Engineer: How does a small protein hold a site that combines a strand's backbone hydrogen bonds with loops of greasy and charged side chains? The target is a DUF3467 domain-containing protein from a Deltaproteobacteria bacterium.

Target sequence: MAEKENLGNEEAQEERGTGTQVRIKFNTGNLKSSYVNFCNVTSTREEVILNFGLNKDWDRSQREIQVDLEHRLILSPFAAKRLHIMLTNLLDNYERRFGKINIEPVERTGIQH

Starting 76-residue minibinder: NSEVLLRLTEEIDGTTYSAVANLLPDGKFSIMLSAESEDGANVQAQELPGEATEENIEIVKEFAVIMFEKFIEENQ

Structure prediction before any mutation:
């Protein structure tokens, strides 16, 4: 039994674009996955730089936090904007279905404790 | 629900630095930092593993202060 009804159809890609039609093929043989719980984001006019890592454990006796920086991604501001839109829409849908993710943001007006 | 443990802010030479430490609903800690100016931004978020004990809460607040001070130094 075929796993998919489209086994006789080699590619299920949508053609689009004015004046140019392209097919998108995803090659995932070397795709790797990492769990991350640290993120640092910097921006200039030219680039948005995402640094991802894992904060495994912290040495309370030495009062030290060690973060393994594993991935650095460099995006154009446009690519970063597209990512922002996608994440915002995805999380809005998530929160409607499963409840609000409560994380208190940094304040822009500044209150010192 | 999350709980704010500490908030810090400083403004130095047109850059606003901010920090917040949270106790999250699952008992983990979060520290978030930002530096914002006309020329750009540097933002950082991380979770800290561990149990939400009174001792650990005080240690995380101390770390947040240290991290905030180092963040300012690195972004000047």
């Amino acid at each position: 039994m075929a796993e998919k009804e489209n086994l006789g159809n080699e590619e299920a890609q949508e053609e689009r674009g004015t004046g140019t039609q392209v097919r998108i093929k995803f090659n995932t043989g070397n795709l790797k996955s990492s769990y991350v719980n640290f993120c640092n984001v910097t921006s200039t006019r030219e680039e948005v730089i995402l640094n991802f890592g894992l904060n495994k454990d912290w040495d309370r006796s030495q009062r030290e936090i060690q973060v393994d920086l594993e991935h650095r991604l460099i995006l154009s501001p446009f690519a970063a904007k597209r990512l922002h839109i996608m994440l915002t829409n995805l999380l809005d849908n998530y929160e409607r279905r499963f409840g609000k993710i409560n994380i208190e943001p940094v304040e822009r007006t500044g209150i010192q404790h | 629900n999350s709980e704010v443990l500490l908030r810090l802010t400083e403004e130095i030479d047109g850059t606003t630095y901010s920090a917040v430490a949270n106790l999250l609903p699952d008992g983990k800690f979060s520290i978030m930092l930002s530096a914002e100016s006309e020329d750009g931004a540097n933002v950082q978020a991380q979770e800290l593993p561990g149990e939400a004990t009174e001792e650990n809460i005080e240690i995380v607040k101390e770390f947040a202060v240290i991290m905030f001070e180092k963040f300012i130094e690195e972004n000047q």

Analyst: All structures and outcomes here are computed, with no experimental confirmation. The binder's fourth strand pairs with target Asn37 to Ser43, its helix meets the target loop around Trp58, and its sheet touches target Asn102 to Arg108. Residues are the binder's unless marked as the target's.

Engineer: Is it true that S2D/E10I/Q44F/F63M would leave binding unaffected?

Analyst: No, predicted binding drops sharply. Originally, Gln44 rests on target Phe38 and Asn40, and helix residue Phe63 on the target's Trp58 loop. The variant has no reliable placement, so the cause is unclear.

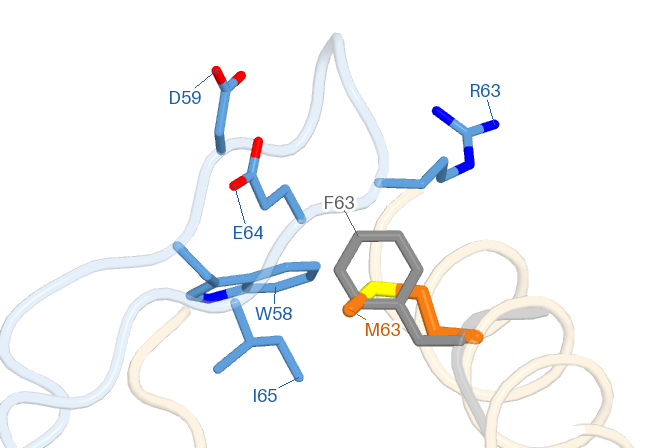
F63M near target Trp58, Arg63 and Ile65, with the old side chain gray, the new orange and target residues blue. Each close-up shows one of several predicted models, with close polar atoms joined by dashes; the text goes by what most predictions agree on, which may be fewer bonds.

Engineer: Would V20Y/E47Y/F63W strengthen the grip?

Analyst: No, the modelled grip is far weaker. These changes enlarge side chains at contacts with target Val106, Asn37 and Trp58, respectively. Crowding is conceivable, but no dependable arrangement emerges to show it.

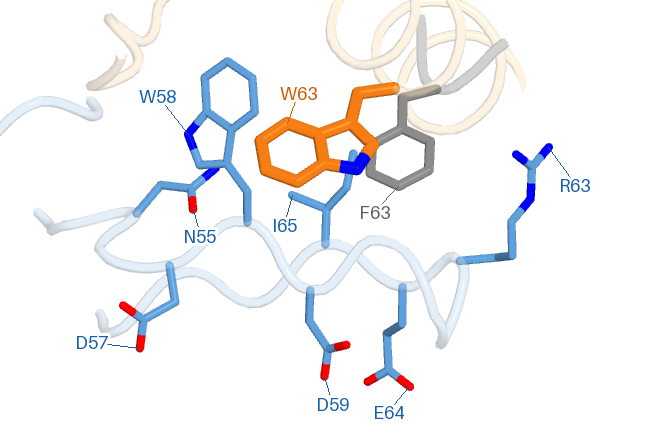
F63W near target Trp58, Arg63 and Ile65.

Engineer: What happens when the binder carries D39G/E47L/N56Q/V60E?

Analyst: Predicted binding deteriorates greatly. V60E puts a charge where valine touches target Trp58, which may be costly, but the complex is too uncertain to single out any change.

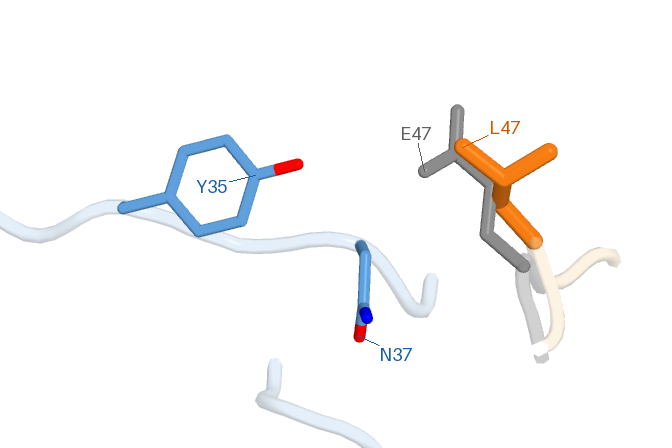
E47L near target Tyr35 and Asn37.

Engineer: Is N56D harmful or helpful?

Analyst: Helpful, by prediction, and it becomes the running best. On the helix, Asn56 only grazes target Trp58 and Arg60. Aspartate settles against both and forms a salt bridge with the arginine, so adding negative charge at nearly the same size likely explains the gain.

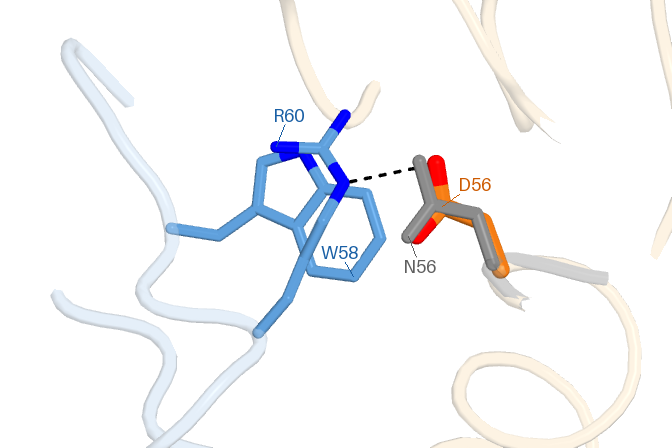
N56D beside target Trp58 and Arg60.

Engineer: Can you tell me whether Q46I/E51Q/V60L damages the interface?

Analyst: Binding is expected to hold about level, and the changes are not kept. Ile46 retains target Phe38 and adds target Asn55, while Leu60 touches target Trp58 as valine does. Met32 loses target Ile103 and Pro105, perhaps offsetting any benefit.

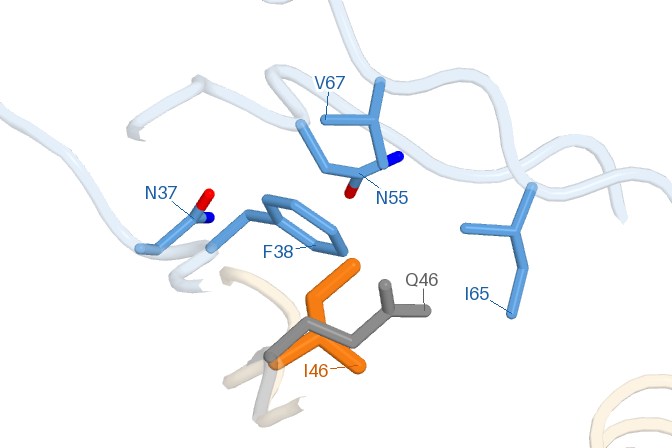
Q46I near target Phe38, Asn55 and Ile65.

Engineer: Should I worry that S18N/S34L/Q46M/L48M might wreck binding?

Analyst: No, predicted binding improves, and all four join the running best. On the sheet, Asn18 hydrogen-bonds to the backbone of target Glu107, and Leu34 rests on target Val106, which serine only brushes. Met46 reaches beyond target Phe38 to target Asn55 and Ile65, while Met48 keeps leucine's contacts. Fuller nonpolar packing plausibly helps, though no change is isolated.

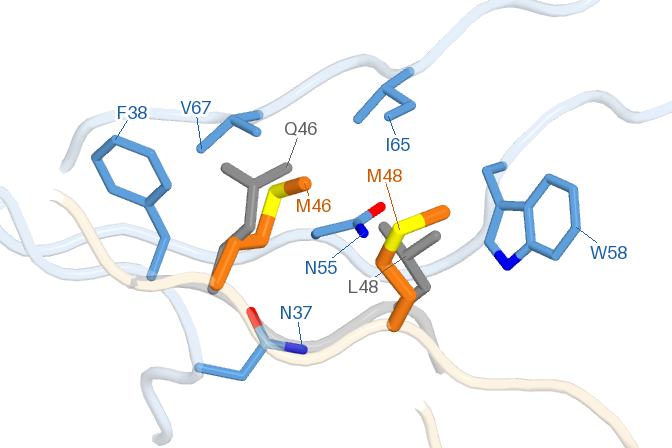
Q46M/L48M near target Phe38, Asn55, Trp58 and Ile65.

Engineer: Would R7Q/T16I/E36P leave binding unaffected?

Analyst: No, computed binding drops. Gln7 still touches the target but gives up arginine's salt bridge to target Glu107, and Pro36 loses glutamate's bridge to target Arg108. Both losses may matter, and proline, lacking a backbone NH, generally suits strands poorly.

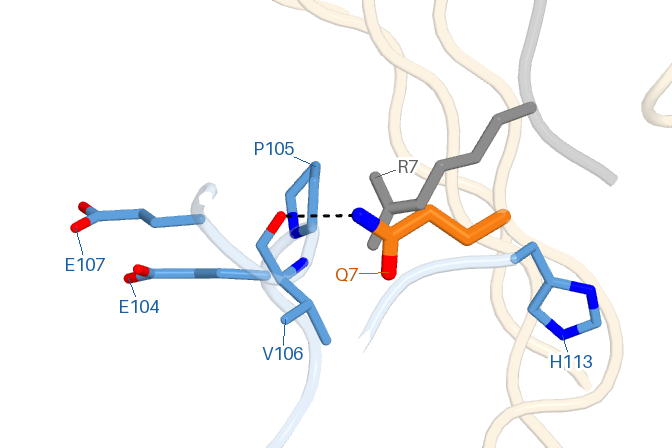
R7Q near target Pro105, Val106 and Glu107.

Engineer: Would N1D/N22V/P25S/F63N tighten the grip?

Analyst: No, the predicted grip weakens greatly. On the second strand, Val22 cannot make asparagine's side-chain hydrogen bond to the backbone of target Glu104. Asn63 finds hydrogen bonds to the target backbone but loses the ring's contact with target Trp58. Either loss could contribute.

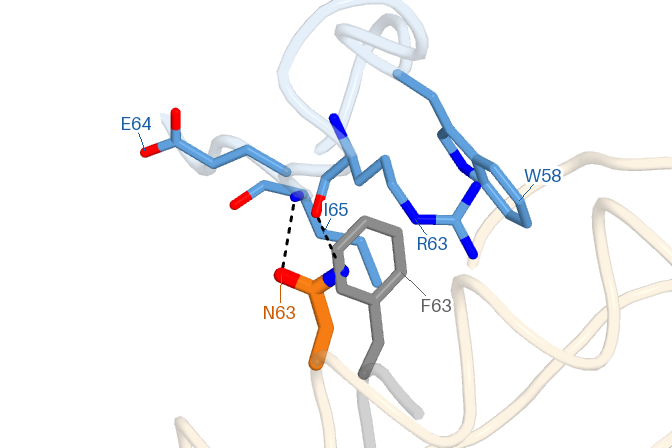
F63N near target Trp58, Arg63 and Ile65.

Engineer: What happens to binding with F63S alone?

Analyst: It is predicted to deteriorate. Phenylalanine lies against target Trp58, Arg63, Glu64 and Ile65, whereas little serine merely skims the tryptophan and isoleucine. This suggests the loop needs a broad nonpolar surface to rest on.

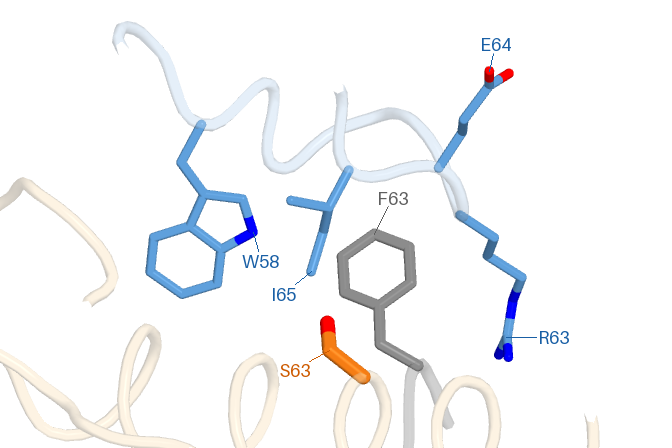
F63S near target Trp58, Arg63, Glu64 and Ile65.

Engineer: Does L34M/D39Q/G40D/E62Y harm or help the complex?

Analyst: It does severe harm in the prediction. Met34 loses leucine's contact with target Val106. On the helix, Tyr62 still touches target Arg63 but cannot replace glutamate's salt bridge. This round does not separate lost packing from lost charge pairing.

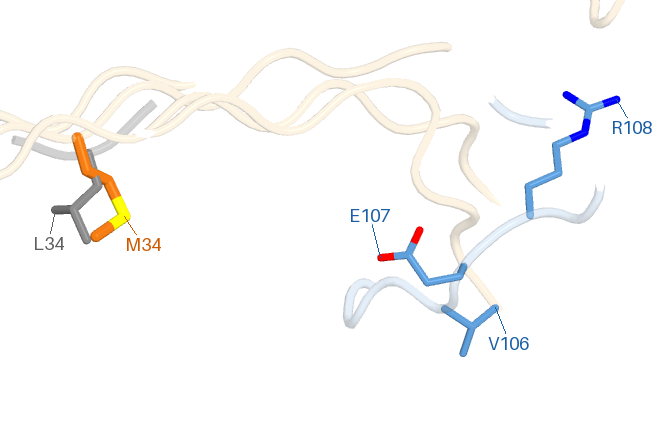
L34M near target Val106, Glu107 and Arg108.

Engineer: Can you say whether L6M/N22E/F63W damages the interface?

Analyst: Modelled binding roughly holds, so the running best stays. Met6 has no steady target contact, Glu22 preserves asparagine's contacts with target Glu104, and Trp63 still covers target Trp58 and Ile65. Another aromatic ring seems tolerable here, so F63W need not explain the second round's loss.

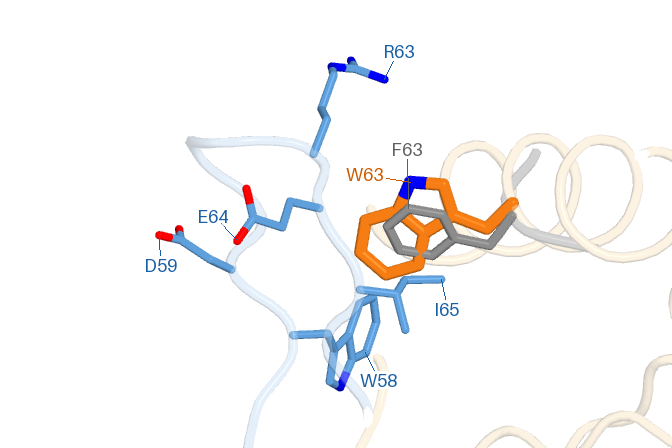
F63W beside target Trp58, Glu64 and Ile65.

Engineer: Should I be concerned about M32R/N42Q/E47D/I59V?

Analyst: Yes, binding is predicted to worsen. On the pairing strand, Gln42 loses a hydrogen bond to target Asn40, and Asp47 loses one to target Tyr35. The smaller Val59 keeps target Trp58 but loses target Arg60 and Arg63. Arg32 gains a bond to the backbone of target Glu104, apparently too little to compensate.

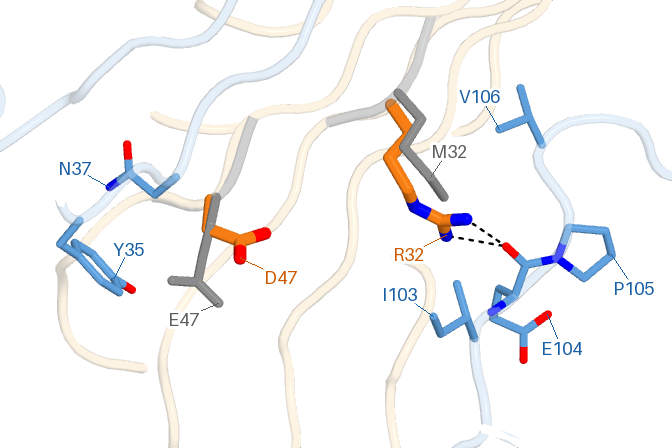
M32R/E47D near target Tyr35, Asn37, Ile103 and Glu104.

Engineer: Is it true that Q44L/A45I/E47F would make no difference?

Analyst: No, predicted binding falls steeply. All three sit on the fourth strand, where Ala45 and Glu47 pair with the backbones of target Cys39 and Asn37. Bulky, greasy replacements might disturb that pairing, but no trustworthy placement confirms it.

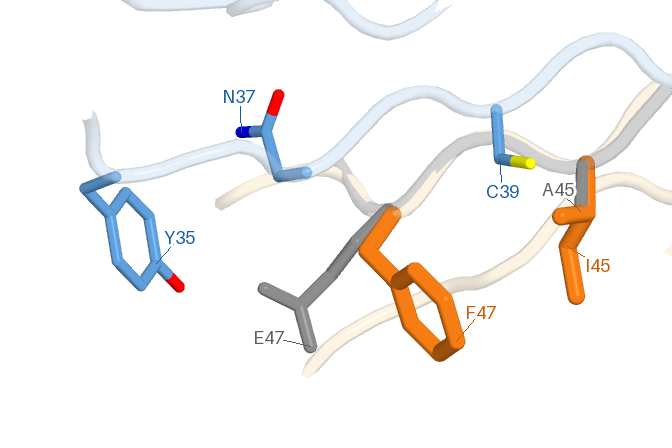
A45I/E47F near target Tyr35, Asn37 and Cys39.

Engineer: Would N18A/V43Y/F68Y strengthen the hold?

Analyst: Yes, computed binding strengthens, making this the running best. Tyr43 keeps valine's backbone bonds to target Asn40 and Val41, Ala18 loses the bond to target Glu107, and Tyr68 has no steady target contact. Ala41 gains a backbone bond to target Thr42, but the contacts do not clearly explain the improvement.

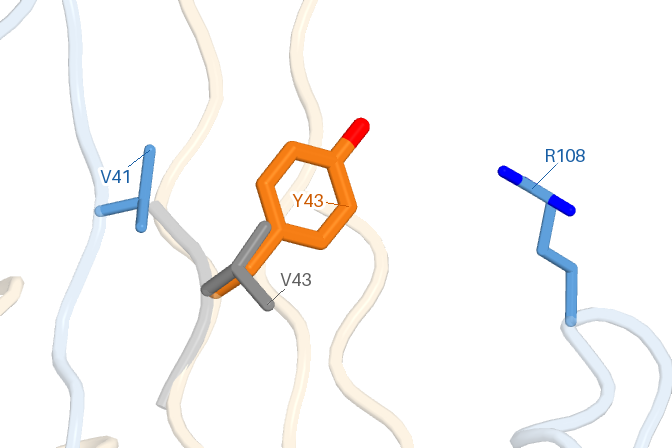
V43Y near target Val41 and Arg108.

Engineer: What happens when the binder carries E47N?

Analyst: Predicted binding deteriorates greatly. Asn47 preserves backbone pairing with target Asn37, although nearby Pro49 loses its hydrogen bond to target Trp58, and Asp56 its packing against target Arg60. These shifts hardly account for so large a drop.

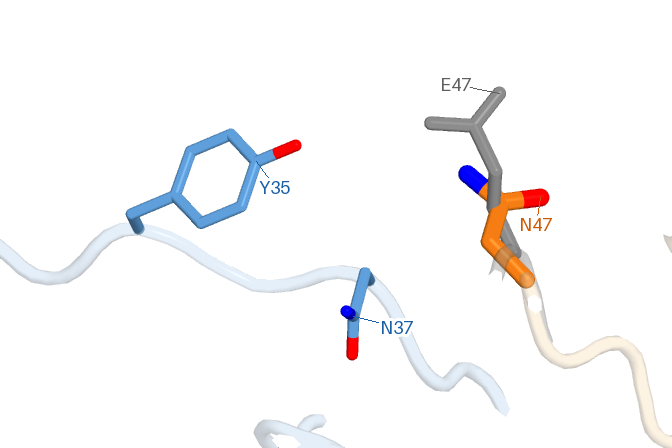
E47N beside target Tyr35 and Asn37.

Engineer: Is L6M/N22E/E47N/V60L harmful or helpful?

Analyst: Helpful, by prediction, and all four are kept. Glu22, Asn47 and Leu60 retain their predecessors' contacts with target Glu104, Asn37 and Trp58, respectively, while Met6 makes no steady contact. Target Glu104 gains a salt bridge from Arg7 and packing from Val20. Since E47N fares badly alone and the others appear in neutral rounds, the benefit seems to depend on the combination.

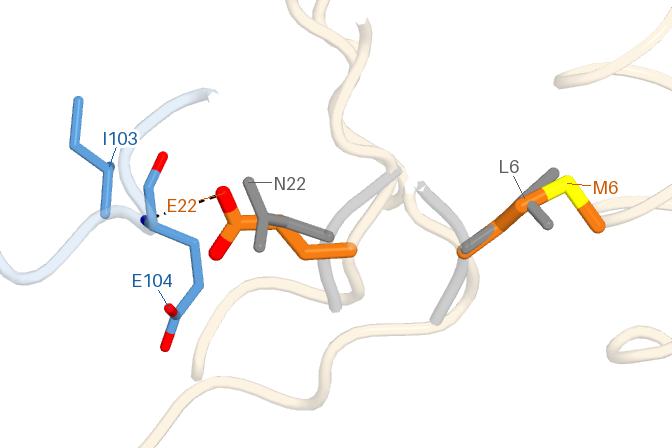
L6M/N22E with target Ile103 and Glu104.

Engineer: Which design is best overall?

Analyst: That one, with far better predicted binding than the start. It carries L6M/S18A/N22E/S34L/V43Y/Q46M/E47N/L48M/N56D/V60L/F68Y.

Final sequence: NSEVLMRLTEEIDGTTYAAVAELLPDGKFSIMLLAESEDGANYQAMNMPGEATEEDIEILKEFAVIMYEKFIEENQ

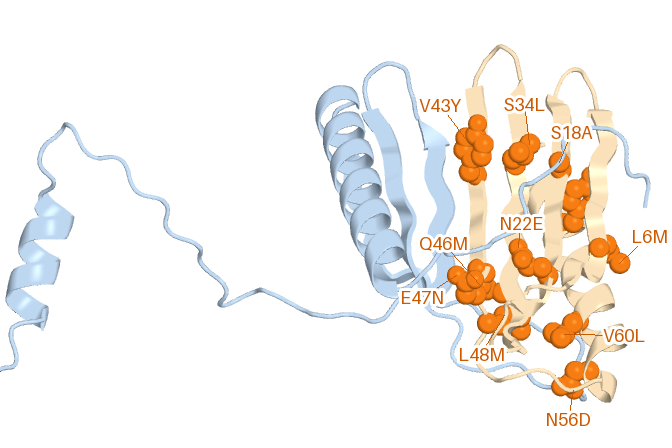
The final complex, with the target pale blue, the binder pale orange and side chains that differ from the start as orange spheres.

Engineer: What does this target want from a binder?

Analyst: The predictions favor a strand whose positions 43, 45 and 47 pair with the backbones of target Val41, Cys39 and Asn37, with Gln44 and Met46 covering target Phe38. Around target Trp58, they favor nonpolar side chains at binder positions 48 and 60 and an aromatic ring at 63. Acidic Asp56 and Glu62 complement target Arg60 and Arg63. Single changes support Asp56 and Phe63 most directly.

Evidence from grouped changes favors Leu34 against target Val106, a hydrogen-bonding side chain at binder position 22, and Arg7 and Glu36 facing opposite charges. The predictions argue against small polar residues at binder position 63, removing salt bridges, or loading positions 44, 45 and 47 together with greasy bulk. Position 47 is best judged alongside the changes that accompany it.